Designing a minibinder against a DUF488 domain-containing protein

Our target was a DUF488 domain-containing protein from Actinomycetes.

Target sequence: MDVIGIGYEGLTLPDLVSRLSALGVSRVVDVRFAARSRKRDFNKTALASGLASAGIGYTHVPALGNPPSNRPGFGGPPEALAASRAYYASLMQTPALSLVASLASREKVALLCFEADQSRCHRDVILSALS

Starting binder sequence: QPPVSEAELDEFIDRMARDYSEVYGIPEAELREFFEENREVLRRFADKAGGPAGAYFLGLILFYSRFDPGIDREEAALYAQKARELLEQQ

Folding the sequences together gives this model.
């Protein structure tokens, strides 16, 4: 199983595509609660199209999204971060994890969310569950 | 595994309604009413899953089926299959 995490904070879409290509990633699994962003190129349709132009597949798995009410803790002090990671882990869905594992058995997958710092993103909890 | 309490389910419905309202702009009261209409099914799924994760998973499926937030066909087929499997574990 070949899965990495990547955040788009501070990147343009060409920046992201360049990094994914250099890493040999063939599929992005979007783990945002909603595939929306103030960066227009990172809204679902635009993101999927930009990735497709570079031969990179796109799948949105909202079941692995971090609920908005749980997001503040990921930016908080250590106690809040630990609580928010534990809460996210308690909600994590076996069927959604199995989808990621199935995709990763066929190709190199990158889990996408916003935060550049992986320790501040729920994708880190997903990666731990898959390892 | 102990059954999910009514208080835990209340908290879960409130959180789901709030979270989906924040992201999709659907009135929180409408979402709360929707999830409340499905309370018994949510409780049964939470009980079968051994905790609130089952209620969250079914709530997500119900939300997508009613409000259609643009899930792709491959993902929708997977969720439909997994929901069917969970129901058939009866």
């Amino acid at each position: 199983m070949d899965v990495i995490g990547i955040g788009y904070e501070g990147l343009t879409l060409p920046d992201l595509v360049s990094r994914l290509s250099a890493l040999g990633v063939s599929r992005v699994v979007d783990v945002r609660f909603a595939a929306r962003s103030r960066k227009r190129d990172f809204n679902k349709t635009a993101l999927a199209s930009g990735l497709a132009s570079a031969g990179i597949g796109y799948t949105h798995v909202p079941a692995l999204g971090n609920p908005p009410s749980n997001r503040p803790g990921f930016g908080g002090p250590p106690e809040a971060l630990a609580a928010s990671r534990a809460y996210y882990a308690s909600l994590m869905q076996t069927p959604a994890l199995s989808l990621v594992a199935s995709l990763a058995s066929r190709e190199k997958v990158a889990l996408l969310c916003f935060e550049a710092d992986q320790s501040r993103c729920h994708r880190d909890v997903i990666l731990s569950a898959l390892s | 595994q102990p059954p999910v309490s009514e208080a835990e389910l209340d908290e879960f419905i409130d959180r789901m309604a709030r979270d989906y309202s924040e992201v999709y702009g659907i009135p929180e009261a409408e979402l709360r009413e929707f999830f409340e209409e499905n309370r018994e099914v949510l409780r049964r799924f939470a009980d079968k899953a051994g905790g609130p994760a089952g209620a969250y998973f079914l709530g997500l499926i119900l939300f997508y089926s009613r409000f259609d937030p643009g899930i792709d066909r491959e993902e929708a087929a997977l969720y439909a299959q997994k929901a069917r499997e969970l129901l058939e574990q009866q």

All structures and effects on binding here were computed, and none was tested in the laboratory.

We began with the swap F57R in the binder's third helix, and predicted binding was weaker. The phenylalanine had rested against the target's Q93 and P95. With arginine, the binder could not be placed reliably, so we had no new contacts to inspect. Aromatic rings sit well against proline, and a flexible, charged chain was probably a poor substitute.

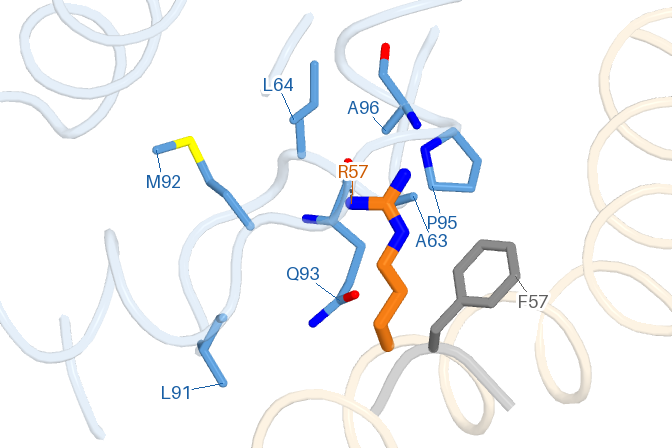
The binder's F57R swap near target Q93, P95 and A96, with the old side chain in gray, the new one in orange and target residues in blue. Throughout, dashed lines are the polar contacts of just the one model drawn; the text follows the consensus of the predictions, so the two can differ.

Round two paired Y20H with G70Y, a combination expected to reduce affinity. In the starting binder, Y20 in the first helix touched target F33, while the backbone of the loop residue G70 hydrogen-bonded to target K44. One swap made a ring smaller and more polar, and the other added bulk to a flexible spot. The modelled complex was uncertain, and neither swap could be blamed alone.

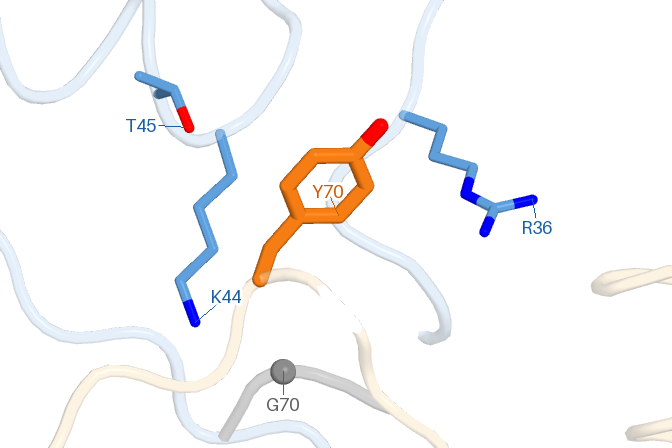
The binder's G70Y swap beside target R36, K44 and T45.

Next came V23I, which was expected to hurt binding. This valine in the first helix had nestled among target F33, A34 and P68, with its backbone hydrogen-bonded to target R36. Isoleucine adds just one carbon, so space may have been tight, although there was no dependable arrangement in which to check that.

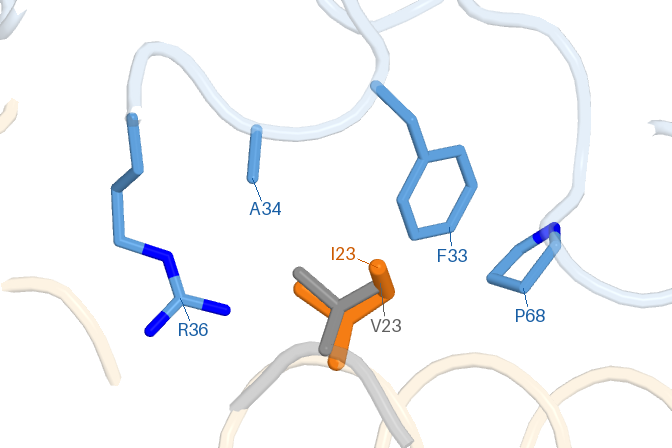
The binder's V23I swap among target F33, A34, R36 and P68.

In round four, D19P made predicted binding far weaker. The aspartate had lain against target P67 and P68 and hydrogen-bonded to both the side chain and backbone of target S69. The variant's position on the target was unresolved, but proline's side chain cannot form those bonds, and it may also have distorted the first helix.

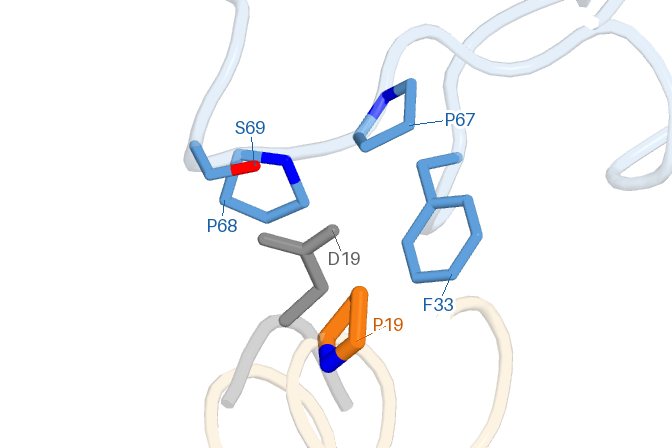
The binder's D19P swap next to target P67, P68 and S69.

Round five combined V23E with F57I, and predicted binding was weaker. The first swap put a charge where valine had met the nonpolar target residues F33, A34 and P68. The second removed the ring beside target Q93 and P95. Either could have been costly, and the modelled complex was too doubtful to say more.

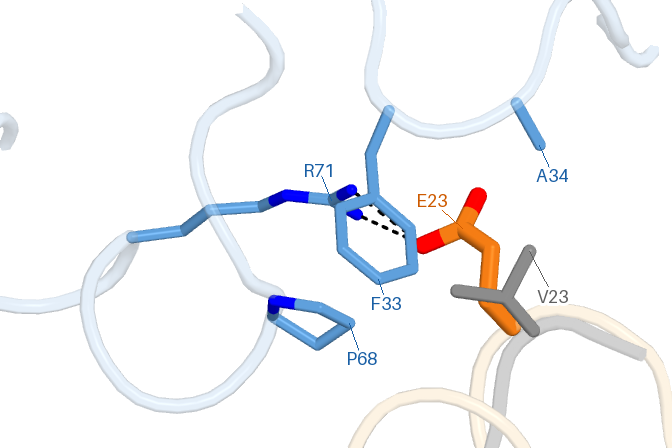
The binder's V23E swap near target F33, A34, P68 and R71.

Round six tried D19Q, which was expected to reduce affinity sharply. Again no trustworthy complex emerged. Glutamine is comfortable in a helix and can form hydrogen bonds, so helix distortion was unlikely to explain both results at this position. Together they suggested that target S69 favored the short reach or negative charge of aspartate.

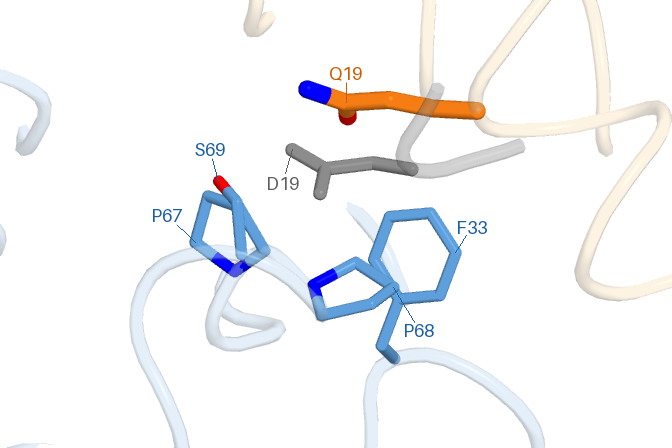
The binder's D19Q swap beside target P67, P68 and S69.

In round seven, G59T and G70D together gave stronger predicted binding than the starting design. Position 59, in the third helix, made no lasting contact with the target before or after. In the loop, the backbone hydrogen bond to target K44 gave way to a salt bridge between the new aspartate and target R36. Elsewhere, binder A53 reached target S90, and binder Y56 hydrogen-bonded to the backbone of target G65. An acid plausibly suited this positively charged patch, but the threonine might also have helped from within the binder. Both swaps were carried forward.

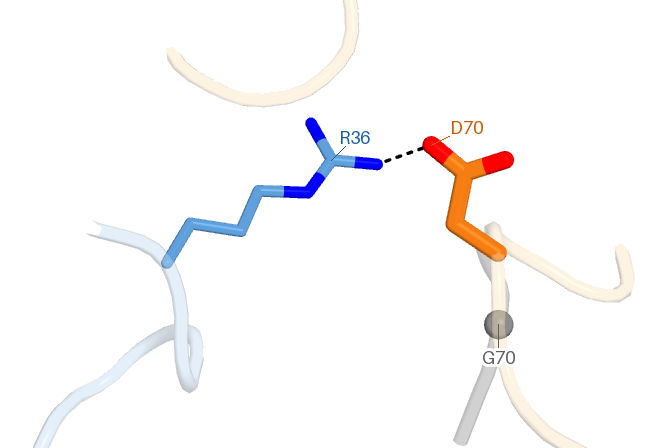
The binder's G70D swap beside target R36, with the old binder laid onto the new pose.

Round eight added L60V in the third helix, a change expected to enhance affinity. Leucine and valine both sat against target P62 and A63, while binder K82 picked up a contact with target L99. Perhaps the shorter side chain let the neighboring helix settle closer, though the contacts at position 60 did not explain the gain. The valine joined the best design so far.

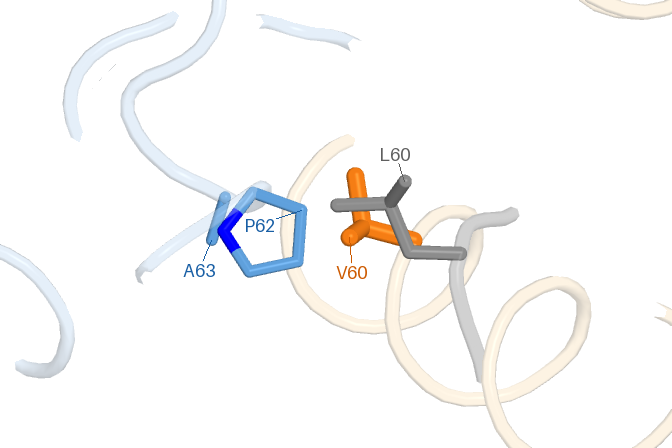
The binder's L60V swap next to target P62 and A63.

With F12Y and Y24L in round nine, both in the first helix, predicted binding became much weaker. Neither residue at position 12 touched the target consistently in these models. Binder Y24 had spanned target A34 and R36, whereas leucine reached only R36, and binder K82 lost target L99. The reduced coverage was a plausible cause, but an indirect effect of F12Y could not be excluded.

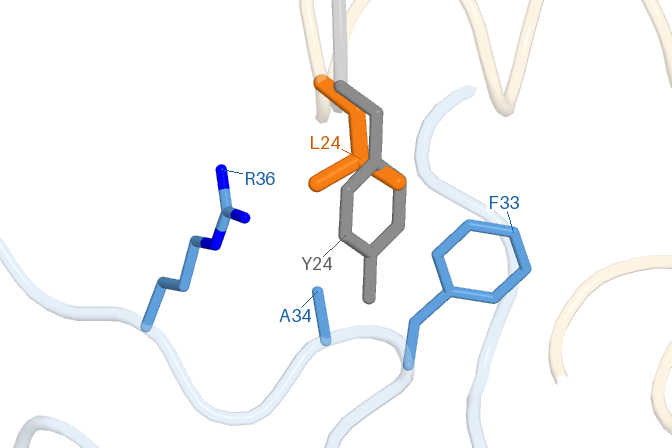
The binder's Y24L swap near target F33, A34 and R36.

Round ten brought P69W and K82V, and predicted binding was essentially unchanged. The loop tryptophan, like the proline before it, found no regular partner on the target. In the fourth helix, valine kept the lysine's contact with target P95 but not with L99. Binder Y56 gained a hydrogen bond to the backbone of target P62, while binder F57 lost target P95. These changes may have balanced out, and neither swap was kept.

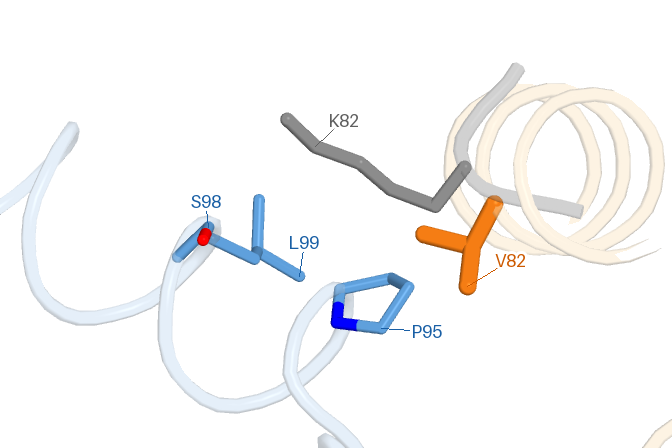
The binder's K82V swap beside target P95, S98 and L99.

In round eleven, Y79F in the fourth helix made predicted binding far stronger. The tyrosine had hydrogen-bonded to the backbone of target H60 and V61, and had leaned on target V61, P62 and L99. Phenylalanine gave up the hydrogen bonds and kept the nonpolar contacts. Binder D70 also came against target K44, while binder M16 and Y64 lost their contacts with target P67 and P62, respectively.

Why might losing hydrogen bonds help? A hydroxyl has to shed water to enter an interface, and its new bonds do not always repay that cost. This largely hydrophobic patch probably preferred a plain ring. The best design so far now carried G59T, G70D, L60V and Y79F.

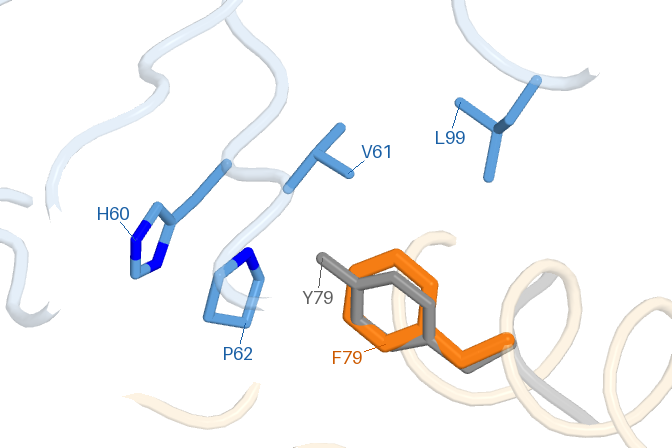
The binder's Y79F swap among target H60, V61, P62 and L99.

Round twelve introduced Y56P, which was expected to hurt binding badly. From the third helix, the tyrosine had touched target F33, P67 and L91 and hydrogen-bonded to the backbone of target G65. Proline touched only target Q93, and nearby binder A53 lost target S90 and L91. The swap removed a well-connected ring and may have bent the helix as well.

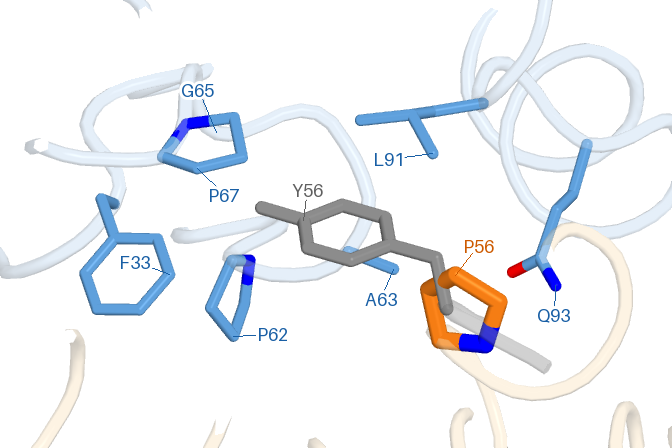
The binder's Y56P swap amid target F33, G65, P67, L91 and Q93.

M16V and Y56M followed in round thirteen, and predicted binding was far weaker. Binder M16, in the first helix, had only grazed target F33, and valine made no persistent contact. Methionine at position 56 retained target L91 but lost F33, P67 and the bond to G65. Since methionine suits helices, this was consistent with a need for the tyrosine itself, although M16V could have contributed.

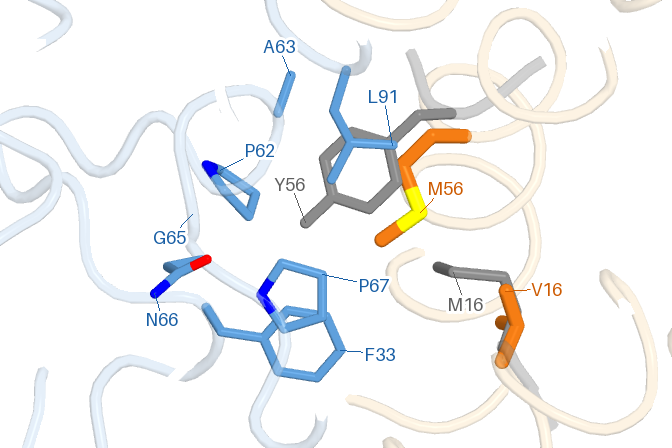
The binder's Y56M and M16V swaps near target F33, G65, P67 and L91.

The fourteenth round made the swap L86G, which was expected to reduce affinity. This leucine near the end of the fourth helix had rested on target P95, and glycine offered nothing in its place. Farther away, binder Y64 and D70 lost their hydrogen bonds to target K44. Both the missing side chain and glycine's tendency to loosen helices may have mattered.

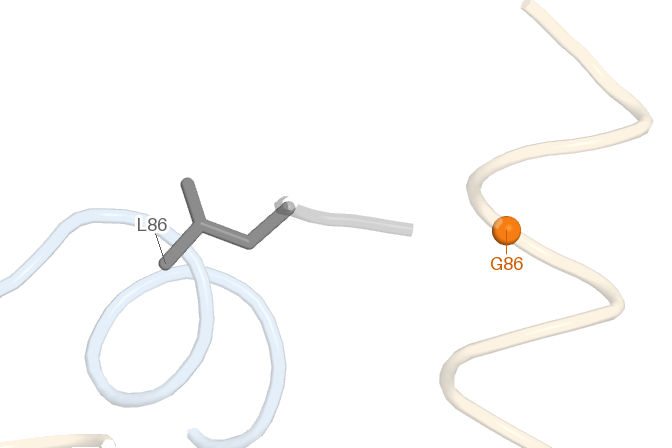
The binder's L86G swap, with the old binder laid onto the new pose and no target residue close enough to be drawn.

For Y20W in round fifteen, predicted binding was much weaker. Tryptophan still met target F33, as tyrosine had, but other contacts moved. Binder A53 lost target S90, binder F57 traded target Q93 for T94, and binder P52 reached target L91. The larger ring may have nudged the binder into a poorer fit even while keeping its own partner.

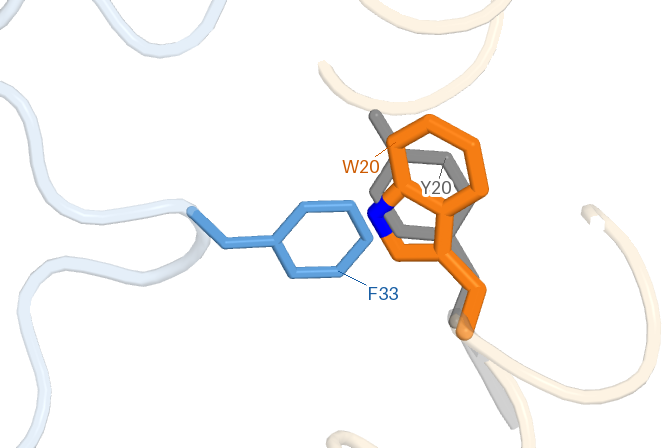
The binder's Y20W swap next to target F33.

Round sixteen put E75I into the fourth helix, and this was expected to hurt binding. The glutamate had formed a salt bridge with target K44, and had both touched target H60 and hydrogen-bonded to its backbone. Isoleucine lay against target T59 and L99 instead. Some contacts appeared elsewhere, but the hydrogen bonds from binder R15 to target Y87 and from binder Y56 to target G65 disappeared. The new packing apparently could not replace the polar interactions.

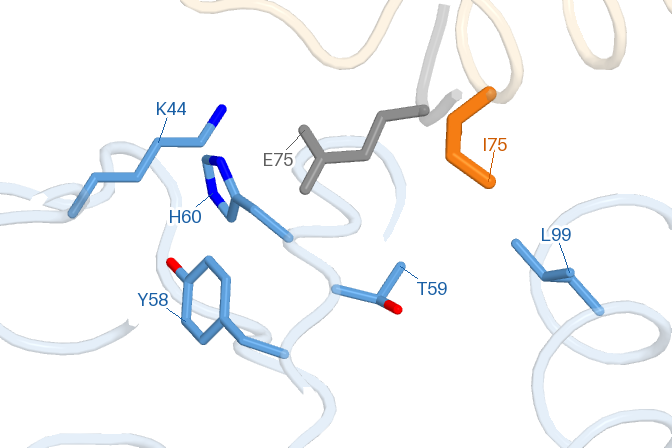
The binder's E75I swap among target K44, T59, H60 and L99.

In round seventeen, F57V left predicted binding far weaker. In the best design so far, the phenylalanine covered target A63, Q93, P95 and A96, of which valine reached only Q93. Binder Y64 and D70 also let go of target K44. Taken with the arginine result, and less directly the paired isoleucine swap, this suggested that the site favored a broad aromatic surface.

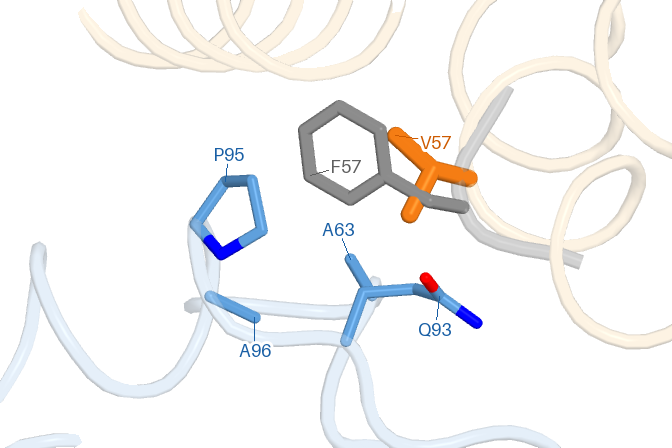
The binder's F57V swap beside target A63, Q93, P95 and A96.

Round eighteen combined Y20V with V23Y, a pair expected to reduce affinity greatly. Valine at position 20 still touched target F33, while tyrosine at position 23 kept target P68 but exchanged F33 for A34. Binder R15 lost its hydrogen bond to target S69. We could not separate the two effects, but the large and small side chains did not seem interchangeable.

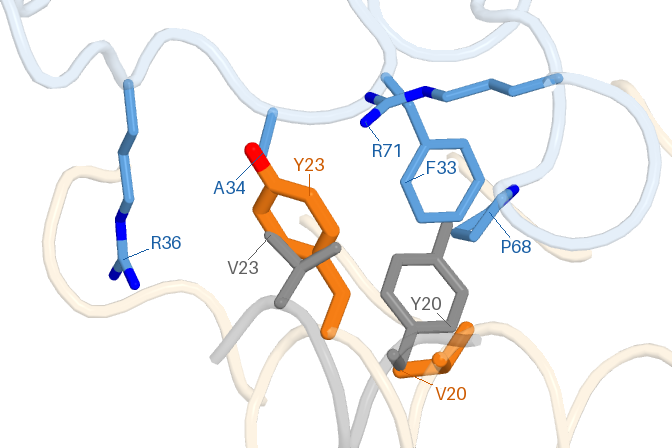
The binder's V23Y and Y20V swaps near target F33, A34, R36 and P68.

The best design overall was the one from round eleven, carrying G59T, L60V, G70D and Y79F. Its predicted binding was far stronger than that of the starting binder, and its interface was modelled with confidence.

Final binder sequence: QPPVSEAELDEFIDRMARDYSEVYGIPEAELREFFEENREVLRRFADKAGGPAGAYFLTVILFYSRFDPDIDREEAALFAQKARELLEQQ

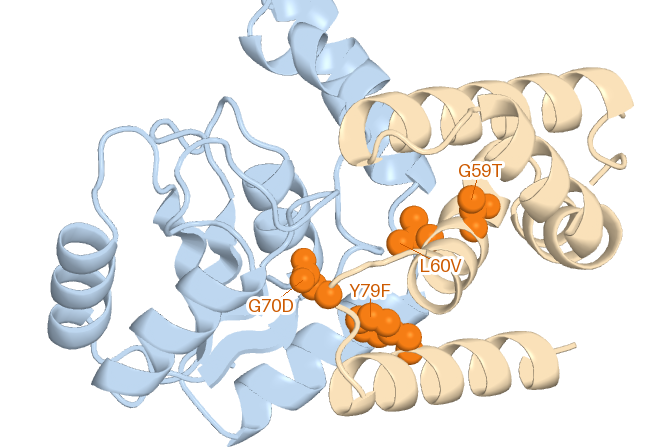
The whole final complex, with the target in pale blue, the binder in pale orange and the side chains that differ from the start as orange spheres.

So what did this target want from a binder? The predictions favored well-matched aromatic rings: binder Y56 across target F33, P67 and L91, binder F57 over the patch around target P95, and binder F79, without a hydroxyl, against target V61, P62 and L99. Around them, they favored a compact valine at binder positions 23 and 60, leucine at 86, and tyrosine at 20 and probably 24.

The predictions also favored acids at particular polar sites, with binder D19 hydrogen-bonded to target S69 and binder E75 paired with target K44. Aspartate at binder position 70, near target K44 and R36, looked suitable too, though it was only introduced together with T59. The changes to avoid, on this computed evidence, were shrinking the rings at 56 and 57, adding bulk at 20 or 23, replacing the acids at 19 and 75, and putting proline or glycine at helical positions that touched the target.